# Shaping a nanobody interface with PqqD

The target is coenzyme PQQ synthesis protein D (PqqD) from Actinomycetes: MPVRPVPGVKVTVSQNGRLQLFSTLTEKRFECNGVGTAIWIALRQHDGKTGAAATMLADLWRTDPDNTLADIEMWVDELTDAGLLHTES

The starting binder is a nanobody (VHH): QLQLQESGPGLVKPSETLSLTCTVSGGSSSSLIYYWGWIRQPPGKGLEWIGHIDYFGDTLYNPSLENRVTISVDTSKNQFSLKLSSVTAADTAVYYCAREFDLDDTTSHRGQGTLVTVSS

Here is the predicted structure of the unmutated complex.
Amino acid sequence: MPVRPVPGVKVTVSQNGRLQLFSTLTEKRFECNGVGTAIWIALRQHDGKTGAAATMLADLWRTDPDNTLADIEMWVDELTDAGLLHTES
Amino acid sequence: QLQLQESGPGLVKPSETLSLTCTVSGGSSSSLIYYWGWIRQPPGKGLEWIGHIDYFGDTLYNPSLENRVTISVDTSKNQFSLKLSSVTAADTAVYYCAREFDLDDTTSHRGQGTLVTVSS
């Protein structure tokens, strides 16, 4: 199930290289740490597919793939609850 | 059912280093997406954020304390720690460890807290 930004979410890059997501609808602002920035980029590179993003990031970080997927899914849940992401059916 | 438990000495002498450990259960301190932080509440005062650390070891500290604070993480033990050097009576407080998702700490999960008294 692909993960997509909610319509009206703007993405900018701060001077420290971290992504900032801003909802023009809710005015909620969220600044990703380094991990969140990498998760966003990996999701964009893999058509919003968390499994593929997790495989790529676990290899890059040399982390356990199952734990990495669980972390990505929790990250997606947090941002979904904040109104910044949604999962398409 | 994330649980955070503070441990360490409840009494510290002035000029010495306060050292606390937070043990994480029902979750993992190796989780990549959270910050692991410390907060304190001096008697009769509000909560004061001390600082946090992420999975990669990047820290951010309260500027009023940053010269005396070190936060570290030991993912093999599911623990993170606080060291506050050169303590005075003003550092007497209830100390809490916390899991934070973003820089806005309104969503943090806290332990039950531990009183540290700085006294001769």

The site on PqqD has a helical part, where hydrophobic residues such as Val35, Trp61, Trp75 and Leu79 lie alongside acidic Asp71 and Glu78. A strand region contributes Arg18 and Arg29 to Cys32, followed by the loop residue Asn33.

Everything said here about structure and binding is computed rather than measured. Numbering is sequential along each chain and follows no antibody scheme. Each variant is built on the current lead, the best design so far, and its replacements are kept only if it ranks higher.

## The binder's CDR loops

The first variant is p.Tyr34Arg, in CDR1. The starting design has no reliable pose, so its contacts are unknown. The predicted interface is likely worse than that of the start. The variant also lacks a reliable pose, leaving the loss unexplained.

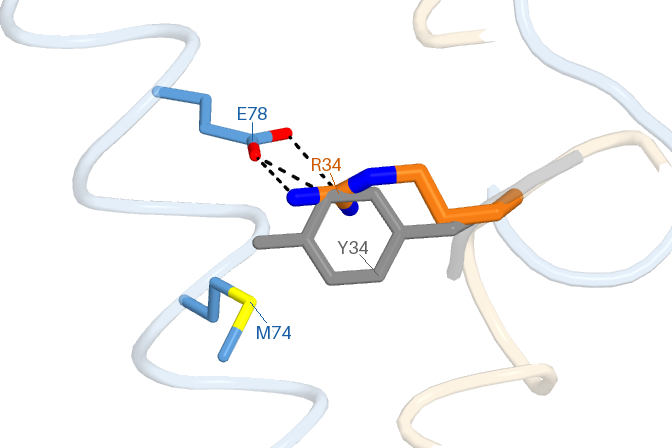
Binder p.Tyr34Arg, with the old side chain gray, the new one orange, and target Met74 and Glu78 blue. The close-ups each come from a single predicted structure, whose polar contacts are dashed; the text follows the consensus of the predictions, so the two can differ.

When p.Tyr35Phe/p.Phe56Pro/p.Phe101Tyr changes one aromatic residue in each CDR, the modelled complex is weaker. Its pose remains uncertain, and no single replacement can be blamed.

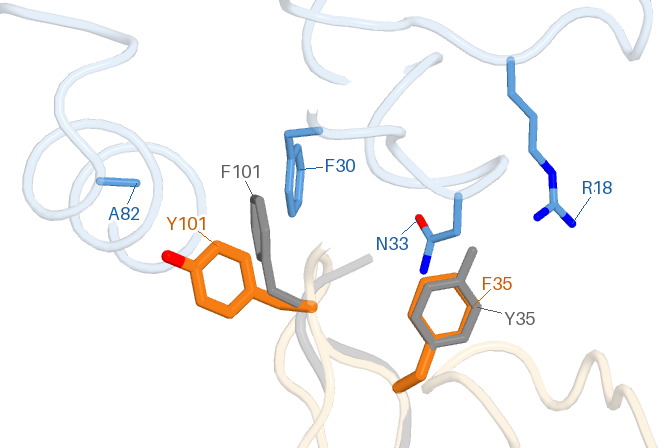
Binder p.Tyr35Phe/p.Phe101Tyr with target Arg18, Phe30, Asn33 and Ala82, the old binder laid onto the new pose.

The combination p.Leu32Thr/p.Tyr35Phe/p.Phe56Tyr, in CDR1 and CDR2, compromises predicted affinity. Again there are no dependable contacts to interpret.

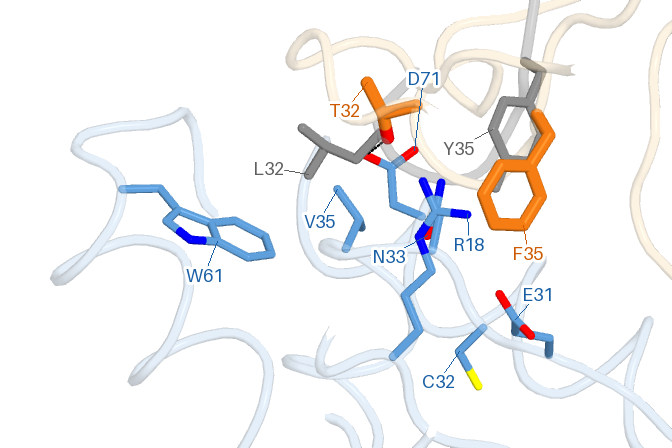
Binder p.Leu32Thr/p.Tyr35Phe with target residues including Arg18, Asn33, Trp61 and Asp71.

Following p.Leu60Asp in CDR2, predicted binding is enhanced, and this variant becomes the current lead. A credible pose emerges, with binder Asp60 just reaching target Arg18. Charge attraction may help, although the contact is marginal.

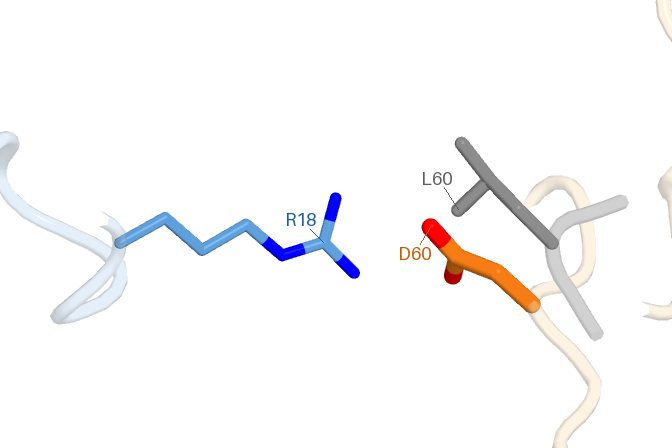
Binder p.Leu60Asp with target Arg18.

## The helical face and target Phe30

In p.Leu32Arg/p.Ile33Pro/p.Phe101Tyr, three packing residues change. Binder Leu32 rests on target Trp61, Thr68 and Asp71, and its backbone hydrogen-bonds to Asp71. Binder Ile33 meets target Asp71, Met74 and Trp75, while binder Phe101 meets target Phe30, Trp75 and Glu78. The predicted interface is likely far worse than the current lead's. No reliable pose remains, perhaps because added polarity and a rigid proline disturb hydrophobic packing.

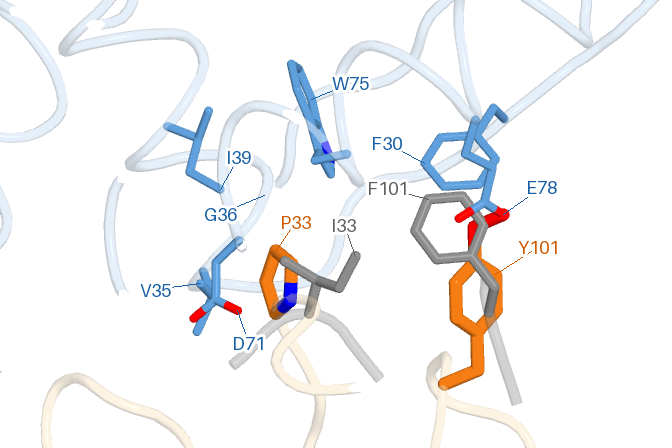
Binder p.Ile33Pro/p.Phe101Tyr with target residues including Phe30, Asp71, Trp75 and Glu78.

When p.Leu32Tyr/p.Phe101Lys replaces two of those same packing residues, the modelled complex is much weaker. The binder can no longer be placed with confidence. Extra bulk at position 32 or a charge among the target's aromatic rings could be responsible.

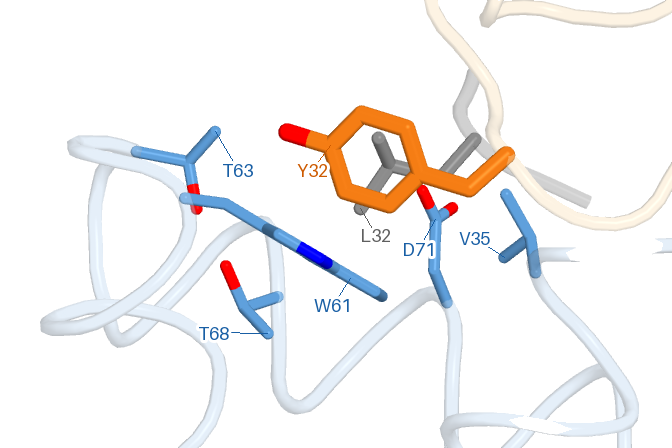
Binder p.Leu32Tyr with target Val35, Trp61, Thr63, Thr68 and Asp71.

The variant p.Leu32Tyr/p.Tyr34His/p.Asp60Ser alters the same leucine and two lightly engaged binder residues: Tyr34 grazes target Met74 and Glu78, and Asp60 grazes target Arg18. It severely compromises predicted affinity. The pose becomes uncertain, possibly through crowding at position 32 or loss of the negative charge.

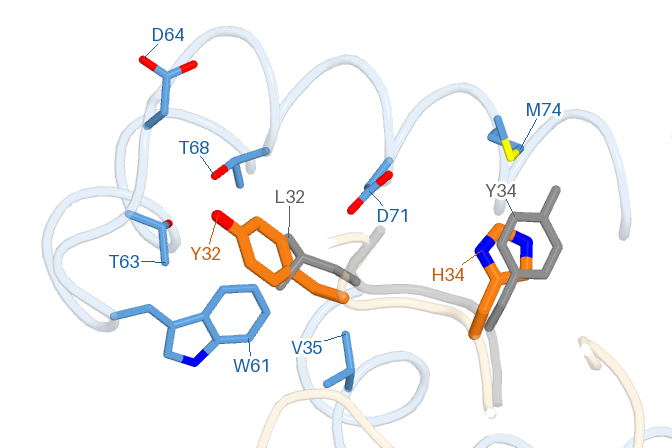
Binder p.Leu32Tyr/p.Tyr34His with target residues including Trp61, Asp71 and Met74.

The pair p.Phe56Tyr/p.Phe101Tyr adds hydroxyls to binder Phe56, which lies against target Val35 and Trp61, and to binder Phe101, beside target Trp75. Predicted binding is greatly reduced, and no dependable pose is found. At least one ring may occupy a space that poorly accommodates a polar group.

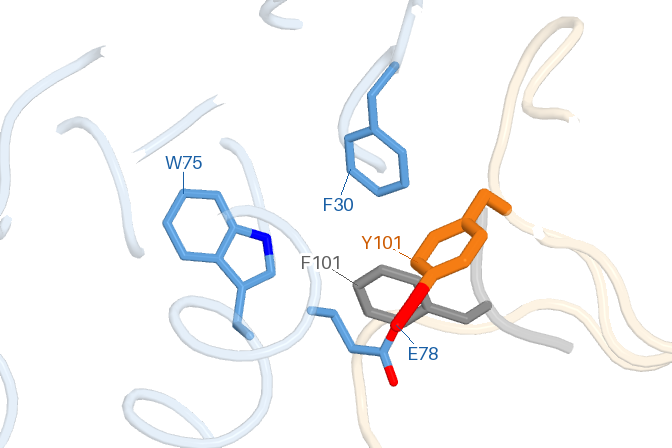
Binder p.Phe101Tyr with target Phe30, Trp75 and Glu78.

Next comes p.Leu32Asn/p.Tyr55Phe/p.Thr106Arg. Binder Leu32 occupies its patch by target Trp61, binder Tyr55 touches target Thr63, and binder Thr106 has no stable partner. The predicted interface is likely better than the current lead's, and all three replacements are kept. Binder Asn32 gives up the packing but retains the backbone bond to target Asp71. Binder Phe55 meets target Val35, and the backbone of binder Ile33 gains a hydrogen bond to target Asn33. These gains may outweigh the lost packing, but the credit cannot be divided.

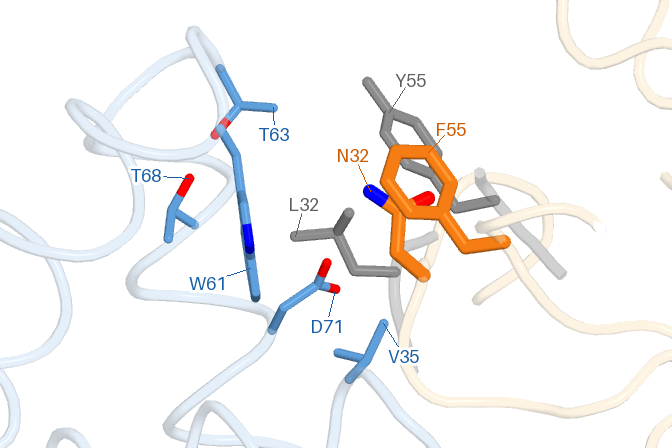
Binder p.Leu32Asn/p.Tyr55Phe with target Val35, Trp61, Thr63, Thr68 and Asp71.

In p.Phe56Gln/p.Phe101Tyr, the first ring being replaced contacts target Gly34, Val35 and Trp61, and the second contacts target Phe30, Trp75, Glu78 and Leu79. The modelled complex is much weaker, with no trustworthy pose. This again suggests that one or both patches prefer a nonpolar partner.

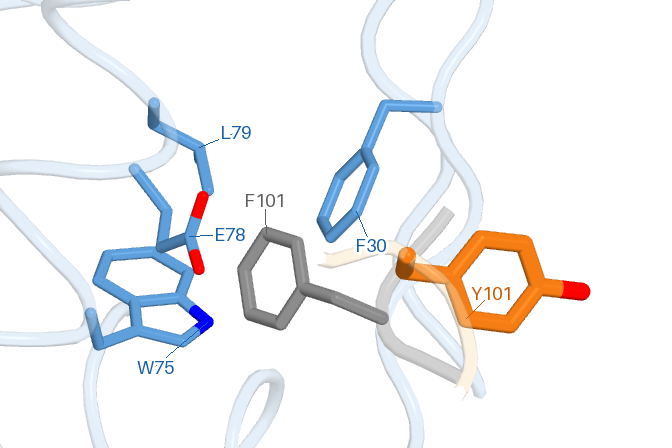
Binder p.Phe101Tyr with target Phe30, Trp75, Glu78 and Leu79, the variant laid onto the earlier design's pose.

## The strand region and the Trp61 patch

The replacement p.Tyr35Ser removes a CDR1 side chain that hydrogen-bonds to target Arg18 and leans on target Asn33. It boosts predicted affinity and is carried forward. Binder Ser35 hydrogen-bonds to target Asn33. In CDR3, Asp102 and Leu103 gain hydrogen bonds to the backbone of target Glu31, and Leu103 also contacts target Arg18. The smaller side chain probably gives CDR3 room to approach the strand.

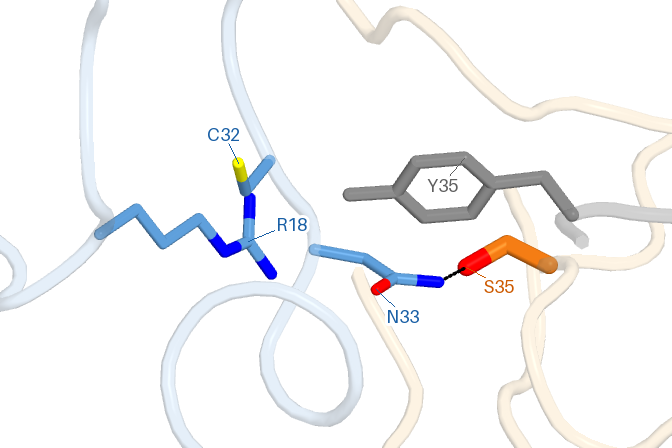
Binder p.Tyr35Ser with target Arg18, Cys32 and Asn33.

With p.Asn32Leu, leucine returns to a position that only bonds to target Asp71 through its backbone. Predicted binding is greatly reduced. Leucine keeps that bond and regains its packing on target Trp61, Thr68 and Asp71, but the pose shifts. Binder Ile33 and Ser35 lose their bonds to target Asn33, and binder Asp60 loses a salt bridge with target Arg18. Here those losses apparently outweigh the local gain.

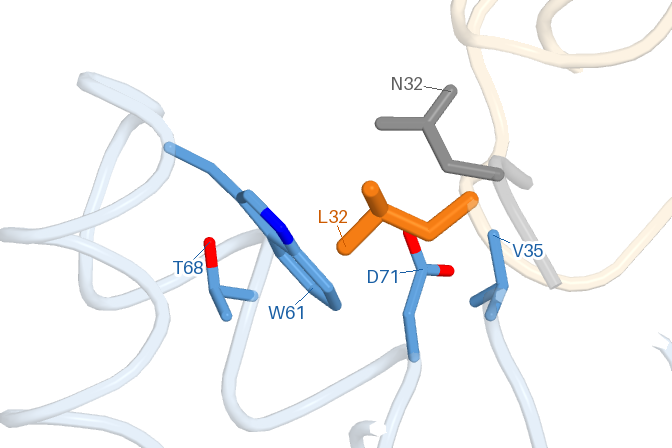
Binder p.Asn32Leu with target Val35, Trp61, Thr68 and Asp71.

The pair p.Leu103Phe/p.Asp104Gly lies in CDR3. Binder Leu103 contacts target Arg18, Glu31, Cys32 and Asn33 and pairs backbones with Glu31, whose negative charge lies near binder Asp104. The change severely compromises predicted affinity. The new phenylalanine sits instead against target Phe30, Cys32 and Leu79, the glycine only brushes Glu31, and binder Asp102 loses a salt bridge with target Lys28. Losing the pairing and the bridge may cost more than relieving charge repulsion saves.

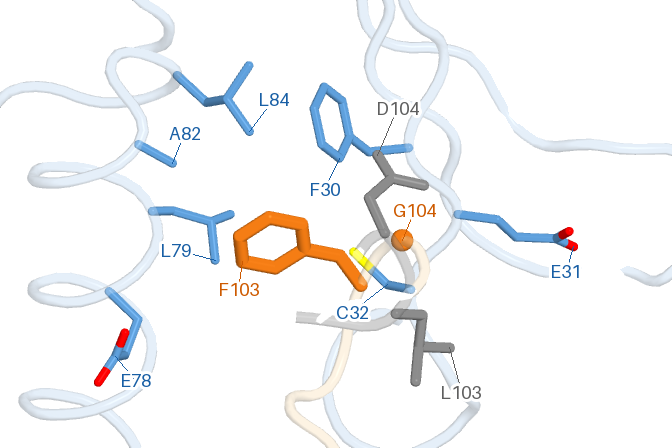
Binder p.Leu103Phe/p.Asp104Gly with target residues including Phe30, Glu31, Cys32 and Leu79, the old binder laid onto the new pose.

The variant p.Asn32Ile puts a β-branched residue at the position whose backbone bonds to target Asp71. The predicted interface is likely far worse than the current lead's. Isoleucine contacts target Trp61, Thr63, Thr68 and Asp71, and the pose shifts. Despite new CDR3 contacts with target Phe30 and Asn33, the same three polar links disappear as with leucine, suggesting a shared cause.

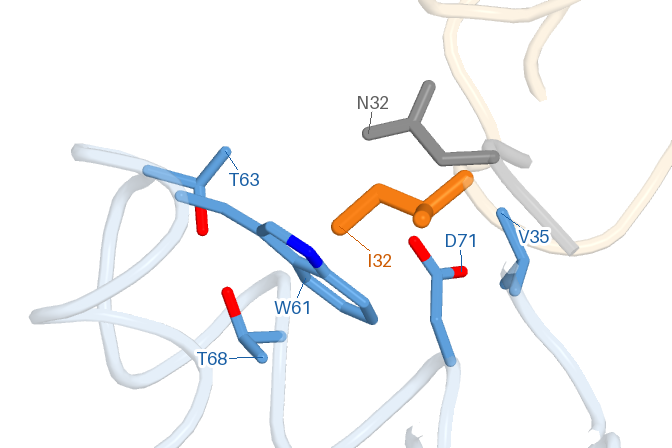
Binder p.Asn32Ile with target Val35, Trp61, Thr63, Thr68 and Asp71.

In p.Asn32Trp/p.Asp102Tyr/p.Leu103His, binder Asn32 and the strand-bound Leu103 change together with Asp102, which bridges to target Lys28, touches Phe30 and bonds to the Glu31 backbone. The modelled complex is much weaker, and its pose is unresolved. Three larger rings may simply not fit.

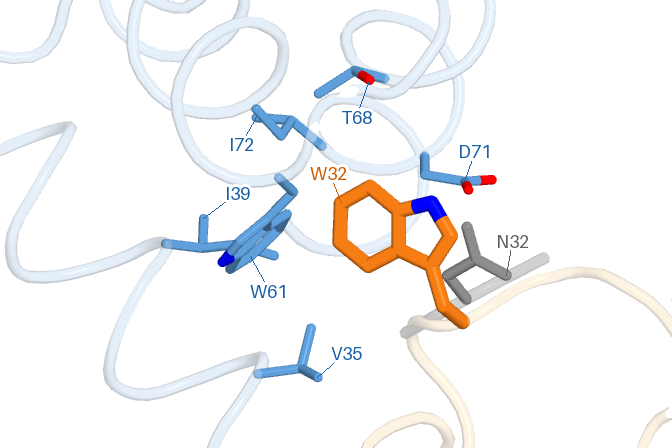
Binder p.Asn32Trp with target residues including Val35, Trp61, Thr68 and Asp71.

The pair p.Asn32Leu/p.Thr107Ile changes the asparagine beside target Asp71 and a CDR3 threonine with no persistent target contact. It boosts predicted affinity and becomes the current lead. Binder Leu32 again meets target Trp61, Thr68 and Asp71. As the pose shifts, binder Asp102 gains packing on target Cys32 and hydrogen bonds to Asn33. Binder Ile33 loses its bond to Asn33, and binder Tyr34 leaves target Met74 and Glu78.

Because p.Asn32Leu alone fares badly, Ile107 makes the difference in this background. It has no lasting target contact either, so it may act indirectly, perhaps through the shape of CDR3.

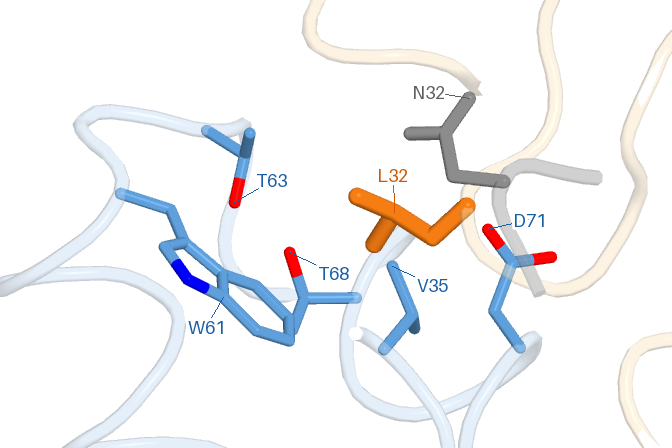
Binder p.Asn32Leu with target Val35, Trp61, Thr63, Thr68 and Asp71.

The variant p.Ser31Thr/p.Phe55Tyr/p.Phe56Tyr alters a serine hydrogen-bonded to target Asp71, a ring now resting on target Thr63, and the ring against target Val35 and Trp61. Predicted binding is greatly reduced, and no reliable pose survives. The added methyl or hydroxyls may disturb closely fitted contacts.

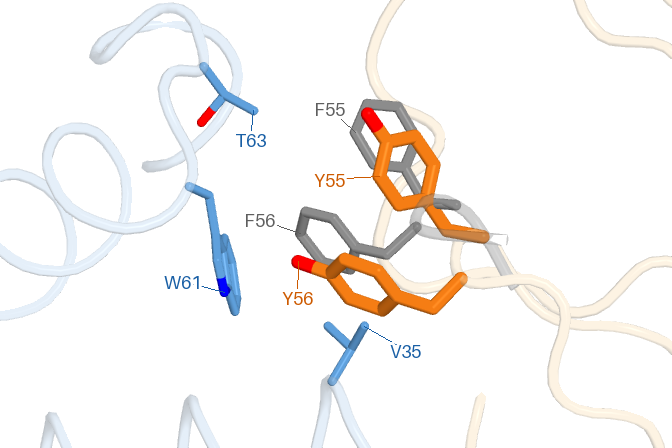
Binder p.Phe55Tyr/p.Phe56Tyr with target Val35, Trp61 and Thr63.

## The whole interface

The best design carries p.Tyr35Ser/p.Tyr55Phe/p.Leu60Asp/p.Thr106Arg/p.Thr107Ile. It has a confidently predicted interface and ranks far above the start.

Its sequence is: QLQLQESGPGLVKPSETLSLTCTVSGGSSSSLIYSWGWIRQPPGKGLEWIGHIDFFGDTDYNPSLENRVTISVDTSKNQFSLKLSSVTAADTAVYYCAREFDLDDRISHRGQGTLVTVSS

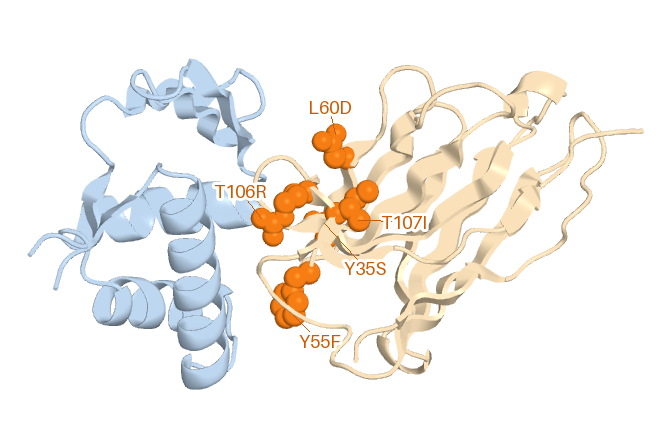
The final complex, with the target pale blue, the binder pale orange, and side chains that differ from the start as orange spheres.

The predictions favor nonpolar binder side chains over the helical face: Leu32 and Phe56 against target Trp61, Ile33 and Phe101 against target Trp75, and Phe55 on nearby target Thr63. Binder Leu103 extends this packing to target Phe30, Leu79 and Leu84.

They also favor complementary polar groups. Binder Ser31 and the Leu32 backbone bond to target Asp71. In CDR3, Asp102 bonds to target Asn33, Gly36 and Trp75, Asp104 to the target Glu31 backbone, and Asp105 to target Asn33. Salt bridges join binder Asp60 to target Arg18 and binder Arg106 to target Glu78. Small serine is preferred to tyrosine at binder position 35, and in that setting Leu32 is favored only alongside Ile107.

The predictions argue against polar replacements for binder Phe56 and Phe101, and against bulky rings at binder positions 32, 102 and 103, although these appear only in combination with other changes. Extra local packing is also best avoided when it costs polar links without enough gain elsewhere.